A lysine on a loop, beside a sheet bearing valines, histidines and phenylalanines, marked the site on this C2 domain-containing protein from Chondrichthyes, the cartilaginous fishes. The binder was a nanobody, numbered here sequentially along its chain. All structures and effects on binding were computed, not measured.

Target sequence: MSAPDHDWFPTHLRVTVIRARGLRPKGKNGLNKCYTVIQLGEEKFVTSVKEGTLNPEWKEQCSLQLPLVLDSSDKWVLHLVVKQSNAVTPDKFLGHVFSLCFLFDRWYSLISKPNKAVKNRGQLQLTFQFLRDNMTASSYELSKFCERGKVHHLAF

Starting nanobody: QVQLVESGGGLVQAGGSLRLSCAASGSNFYEIQIGWYRQAPGKQRELVAAIFLFDDIDYADSVKGRFTISRDNAKNTVYLQMNSLKPGDTAVYYCNLTVLRGGVQRNYWGQGTQVTVSS

Modelled complex:
Amino acid sequence: MSAPDHDWFPTHLRVTVIRARGLRPKGKNGLNKCYTVIQLGEEKFVTSVKEGTLNPEWKEQCSLQLPLVLDSSDKWVLHLVVKQSNAVTPDKFLGHVFSLCFLFDRWYSLISKPNKAVKNRGQLQLTFQFLRDNMTASSYELSKFCERGKVHHLAF
Amino acid sequence: QVQLVESGGGLVQAGGSLRLSCAASGSNFYEIQIGWYRQAPGKQRELVAAIFLFDDIDYADSVKGRFTISRDNAKNTVYLQMNSLKPGDTAVYYCNLTVLRGGVQRNYWGQGTQVTVSS
Repeated sequence: MSAPDHDWFPTHLRVTVIRARGLRPKGKNGLNKCYTVIQLGEEKFVTSVKEGTLNPEWKEQCSLQLPLVLDSSDKWVLHLVVKQSNAVTPDKFLGHVFSLCFLFDRWYSLISKPNKAVKNRGQLQLTFQFLRDNMTASSYELSKFCERGKVHHLAF
Repeated sequence: QVQLVESGGGLVQAGGSLRLSCAASGSNFYEIQIGWYRQAPGKQRELVAAIFLFDDIDYADSVKGRFTISRDNAKNTVYLQMNSLKPGDTAVYYCNLTVLRGGVQRNYWGQGTQVTVSS
């Protein structure tokens, strides 16, 4: 459905990256310089770098534009990657997570890249809020939005 | 339907070079990673090189500095440039695509292309 005059569907997803815990050490002296990349289609946000920790706390949020119409060919997926920032060498992967249609405020387990062994990579604490033109939508309205079938197979 | 077609394998003398290509086709998926694995007779399939999201590239230690993976998005094709080839690089090389499709992670493999490095 396009965005018609009376469309009460949300237009944006607010993602808050609260913190991570139990990250694998990839930095100097067994401590990390951590940041999180968030992507939804072409929309991208990068948190600040938190240094000297395996349990970074960001409490940073972004608003990502939701697609107006989704179909089975749509590639829109909410994807989060936690990384170690390096000065000289390329930044290191710490873990990632994809988020599904039913977005709950909780801890999400970080998983390995497809080419790496399954490991305990810690967890990332996220909260989500659907917005209509940057105004908050109720949880009931959000549940109806997901149930209409236009977005449920795209990780929302 | 996702399809992967490899090409560029063959016989080469030690110290030589080959370039493998993998043309990917298909739609309705979110690409997570694309790359190359190889399997020598009697051995397990192993990672050679992969491009993960945000141009995050991994190489096996045994090929670092000799092999380069790259992607041409316009042609939807991934390449493996293999330089300074050694007899130990002899294997069937497989293209691998990992995607998210319908909320599920799925892997697709090509048929493989033989690379033989003679001493």

That lysine, target K113, formed salt bridges with D56 and D58 of the binder's CDR2. Nearby, binder F52 lay against target V81, F93, H96, K113 and P114, while binder Y30 and L100 covered target V77 and F98. Each mutant was compared with the parent, the best design up to that point.

## Mutant 1: D56→E, D58→T

Swapping D56→E and D58→T made predicted binding far weaker. Both aspartates had paired with target K113, and D58 had also hydrogen-bonded to target N115. The mutant had no reliable pose. Lengthening one acid and removing the other probably disrupted the charge pairing, though their effects could not be separated.

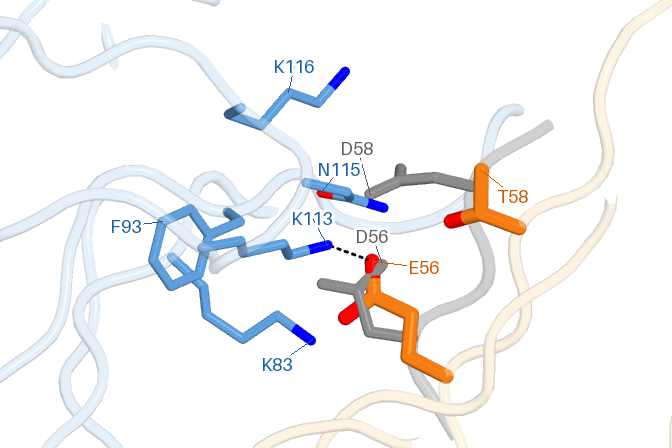
D56→E and D58→T near target K113 and N115, with old side chains gray, new ones orange and target residues blue. In every panel, a dashed line is a polar contact in that particular model; the text counts only contacts that most of the models share.

## Mutant 2: N28→T, L100→Y

With N28→T in CDR1 and L100→Y in CDR3, predicted affinity was essentially unchanged. N28 had rested on target S72 and S73 and hydrogen-bonded to the S73 backbone; threonine only grazed S73 and K75. Y100 kept target V77 but lost F98. New links from binder Y30 to target H79 and binder D58 to target K116 may have compensated. The parent stayed.

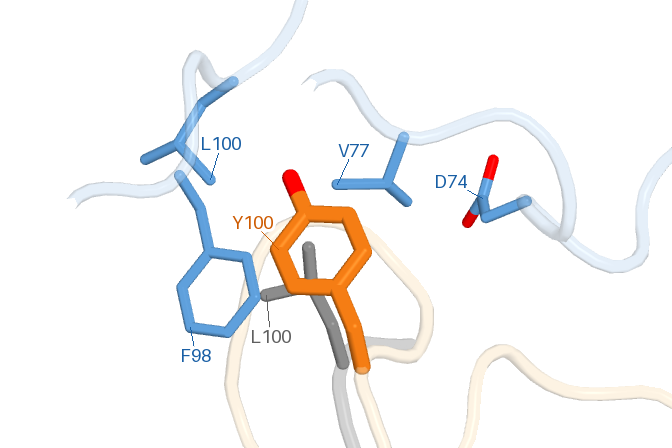
L100→Y near target V77, F98 and L100.

## Mutant 3: Y30→W, F54→Y

The mutant carrying Y30→W in CDR1 and F54→Y in CDR2 scored far below the parent. The pose shifted: position 30 left target V77 and F98 for a patch including D71, W76 and H153. Position 54 left target V37 and V81 and hydrogen-bonded to the backbone of G41 and V77. Binder I32 also lost target P114, and binder F52 lost F93. Either larger ring might have forced the move.

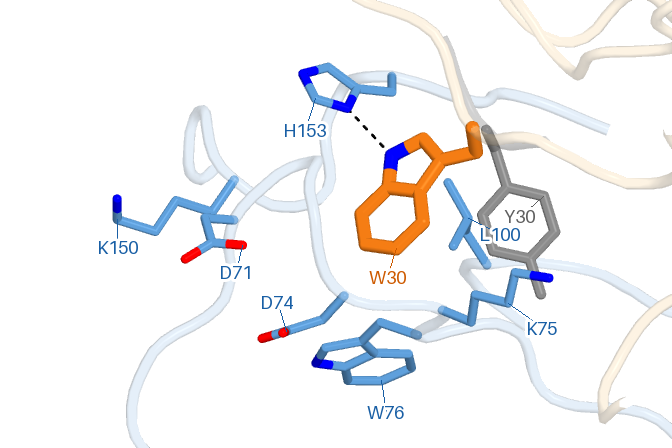
Y30→W near target D71, W76 and H153, with the old binder laid onto the new pose.

## Mutant 4: F29→L, D56→S

Predicted affinity decreased sharply with F29→L and D56→S, and no dependable pose emerged. F29, in CDR1, had only brushed target K75, whereas D56 had paired with target K113. Losing that charge was a plausible cause, although F29 might have helped shape its loop.

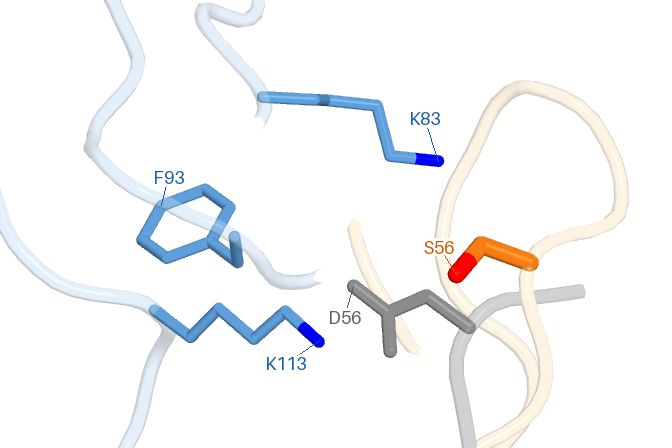
D56→S near target K83, F93 and K113.

## Mutant 5: A50→S

A50→S in CDR2 ranked lower than the parent. The alanine had scarcely reached target N115, and serine added a hydrogen bond to it, while binder N28 lost its packing on target S73. The new bond may not have repaid the cost of taking a hydroxyl out of water.

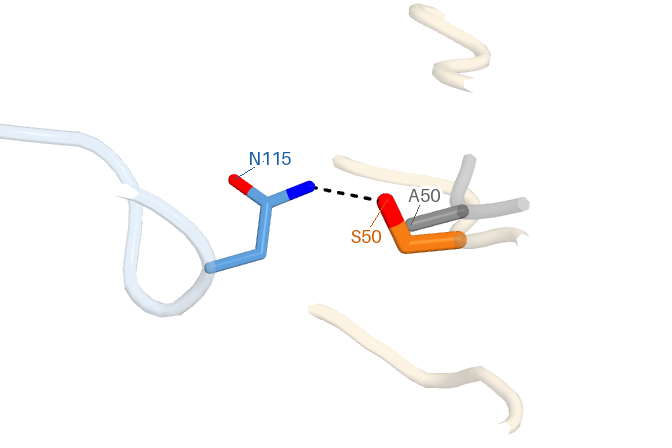
A50→S beside target N115.

## Mutant 6: F29→H

F29→H scored level with the parent and was not kept. A glancing contact with target K75 became one with D74, consistent with a position at the rim. Binder Y30 gained a hydrogen bond to target H79, and binder N28 slipped off target S73.

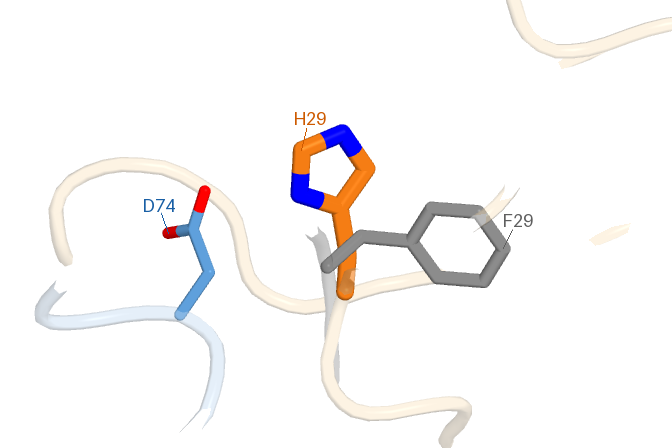
F29→H beside target D74.

## Mutant 7: F54→R

Predicted binding was stronger with F54→R, which became the parent. Phenylalanine had covered target V37, Q39 and V81, yet arginine found no lasting partner. Binder Y30 gained packing and a hydrogen bond with target H79, but similar gains had not lifted mutant 2. The contacts left this result largely unexplained.

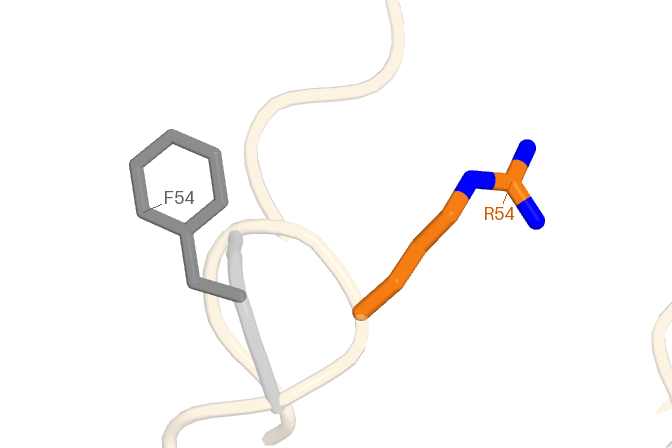
F54→R, with the old binder laid onto the new pose and no target residue close enough to draw.

## Mutant 8: R106→Y

R106→Y in CDR3 made no appreciable difference to predicted affinity. Neither side chain held a contact with the target, so trading a charge for a ring apparently mattered little there. The parent stayed.

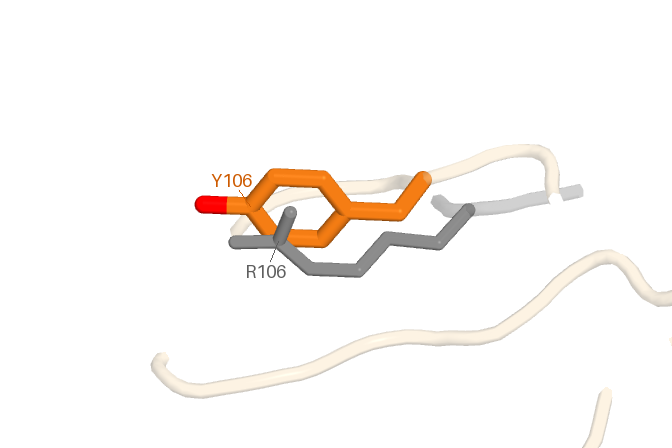
R106→Y, with no target residue close enough to draw.

## Mutant 9: L53→T, L100→I

The pair L53→T and L100→I was superior by the score, and both swaps were carried forward. In CDR2, leucine had packed against target H79, which the smaller threonine only skimmed. Isoleucine preserved the contacts with target V77 and F98, while binder I32 lost F98. Beta-branched side chains restrict backbone motion and might have steadied the loops, but the contacts showed no clear gain and neither swap was tested alone.

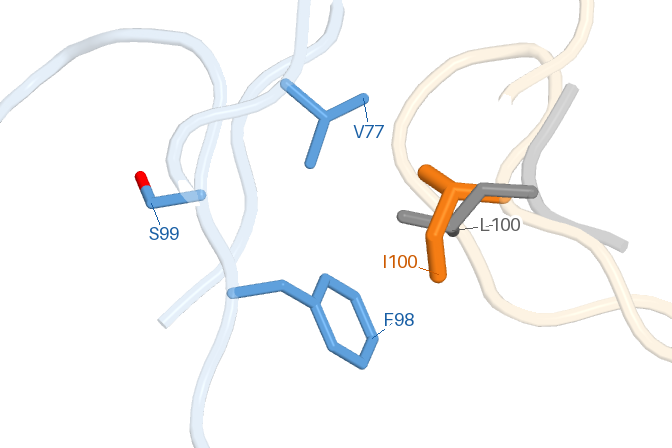
L100→I near target V77, F98 and S99.

## Mutant 10: F29→L, I32→G

Combining F29→L with I32→G in CDR1 ranked far lower, leaving no trustworthy pose. F29 had been marginal to target D74, but I32 had packed on target P114. Glycine removes that nonpolar surface and loosens the backbone, a possible explanation. However, F29→L had also been in mutant 4 and could have contributed both times.

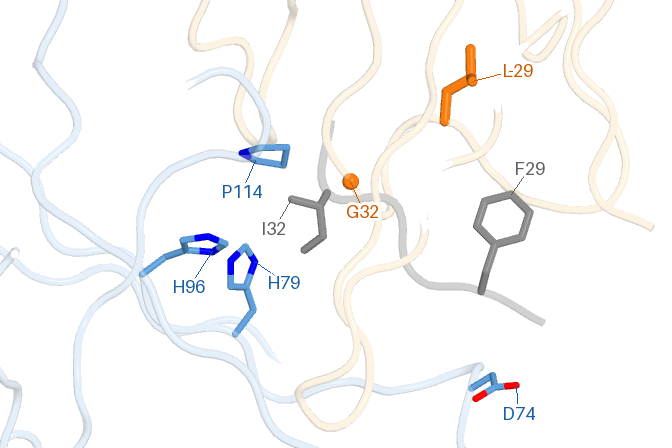
I32→G and F29→L near target D74, H96 and P114, with the mutant laid onto the parent's pose.

## Mutant 11: D56→Y

D56→Y greatly decreased predicted affinity. A bulky neutral ring replaced the salt-bridge partner of target K113, and the pose could no longer be assigned with confidence. This single swap showed that the position mattered by itself, whether through lost charge, crowding or both.

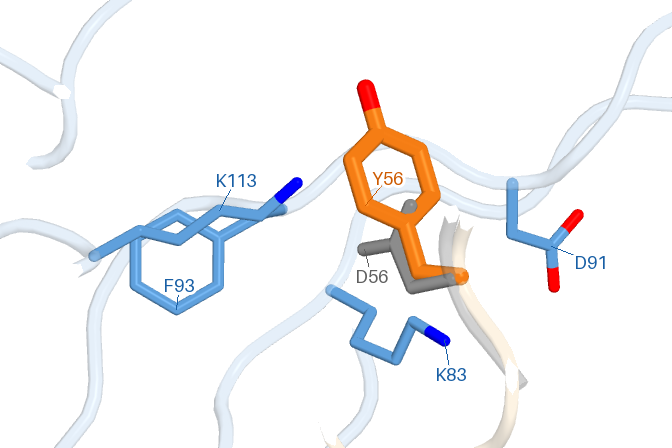
D56→Y near target K83, F93 and K113, with the mutant laid onto the parent's pose.

## Mutant 12: G103→W

G103→W in CDR3 was inferior by the score. Glycine had made only faint contacts, whereas tryptophan packed on target S73, W76, L100 and H153. Binder Y30 and I32 regained target F98. Across the interface, though, binder Q33, L47 and D58 all let go of target N115, which gained a hydrogen bond from binder Y37 instead. The bulky ring may have tilted the nanobody away from its earlier fit.

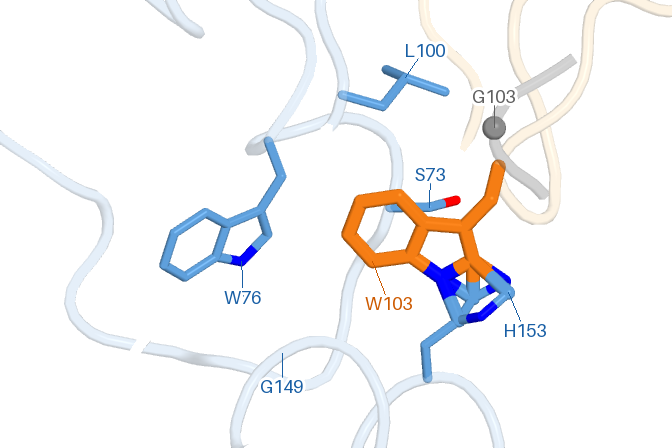
G103→W near target S73, W76, L100 and H153.

## Mutant 13: R54→F

Predicted affinity increased with the reversion R54→F, giving a new parent. Where arginine had been unengaged, the ring packed on target V37, Q39, K44 and V81. Binder Y30 added a hydrogen bond to target Q39, and binder T53 settled against target H79. The opposite swap had helped in mutant 7, when positions 53 and 100 were leucines, so the value of phenylalanine seemed to depend on that background.

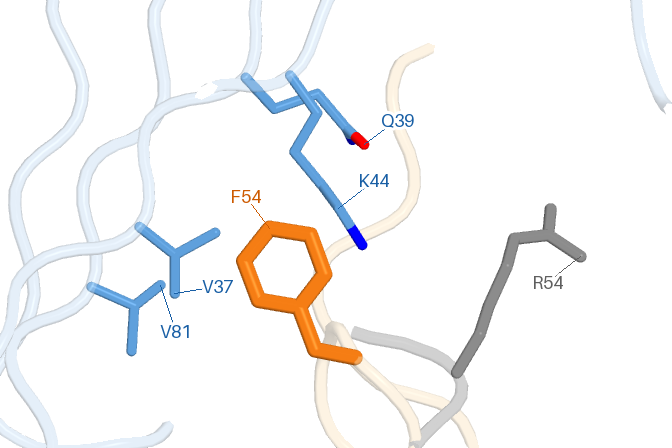
R54→F near target V37, Q39, K44 and V81, with the old binder laid onto the new pose.

## Mutant 14: D56→S, I100→P

With D56→S and I100→P, the mutant scored below the parent. Serine gave up the salt bridge and only grazed target K83 and K113. Proline retained target V77 and F98 but not target L100. Binder Y30 lost its bond to target Q39, and binder Y37 replaced Q33 and L47 against target N115. A pose thus survived without D56, and either swap could have caused the decline.

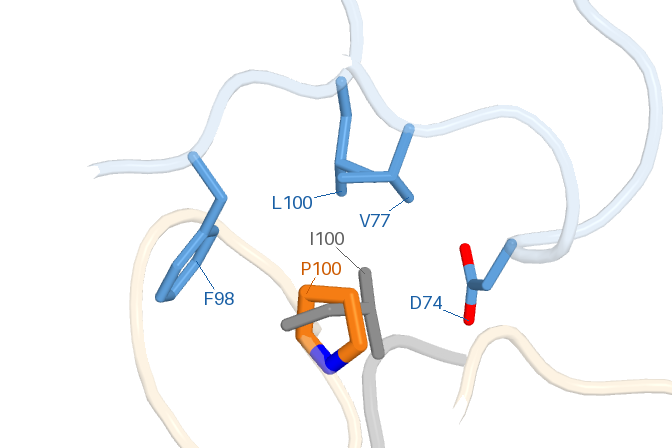
I100→P near target V77, F98 and L100.

## Mutant 15: F29→W

F29→W ranked alongside the parent and was set aside. Phenylalanine had brushed target D74, and tryptophan did little more, brushing K75 as well. Like histidine, it suggested that this rim position accepted different rings without profiting from them.

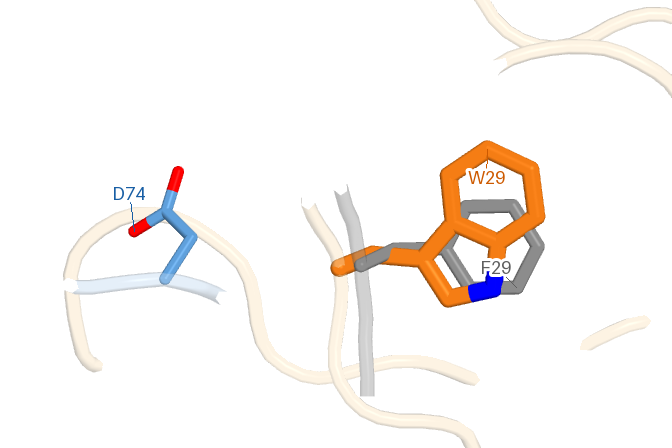
F29→W beside target D74.

## Mutant 16: G103→A

Predicted binding held steady with G103→A, and the parent was retained. Both residues made only slight contact with target L100. A methyl group apparently fitted without the rearrangement seen with tryptophan.

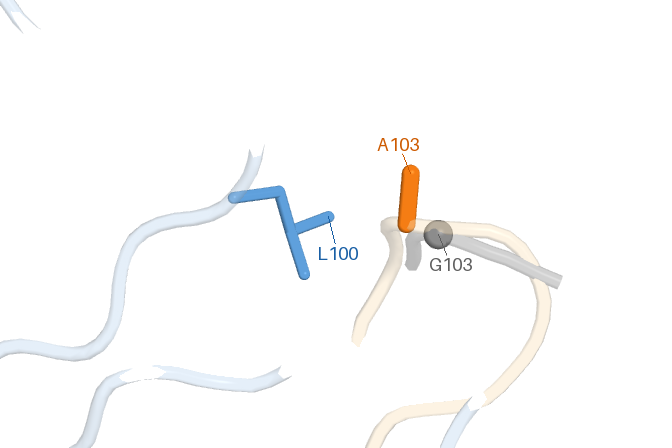
G103→A beside target L100.

## The resulting design

The best design was mutant 13: QVQLVESGGGLVQAGGSLRLSCAASGSNFYEIQIGWYRQAPGKQRELVAAIFTFDDIDYADSVKGRFTISRDNAKNTVYLQMNSLKPGDTAVYYCNLTVIRGGVQRNYWGQGTQVTVSS

It differed from the start only by L53→T and L100→I, yet ranked far higher and had a confidently predicted interface.

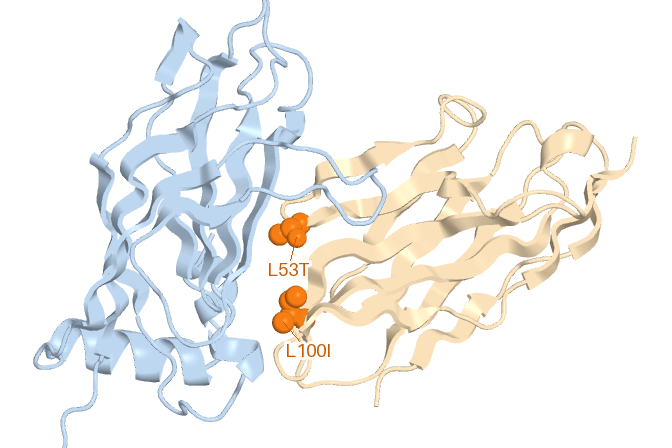
The final complex, with the target pale blue, the binder pale orange and side chains differing from the start as orange spheres.

## What the target favored

The predictions favored aspartates at binder 56 and 58, facing target K113 and N115. Every mutant that replaced D56 ranked lower, while D58 was only changed together with it. Binder F52 supplied a ring across the sheet and the K113 loop, I32 and T98 covered target P114, and Q33 and L47 lay against target N115. Of these, only I32 was varied, and never alone.

On the sheet, the favored arrangement had binder Y30 hydrogen-bonding to target Q39 and H79, and a small T53 against H79. Aliphatic I100 covered target V77, F98 and L100. In that setting, binder F54 over target V37 and V81 was preferred to arginine.

The predictions argued against a hydroxyl at binder 50 and a bulky ring at 56 or 103. They also disfavored W30 with Y54, and L29 with either S56 or G32. Other rings at 29, alanine at 103 and tyrosine at 106 were tolerated without benefit. Added contacts did not reliably raise predicted affinity, particularly when they disturbed the fit around target K113, P114 and N115.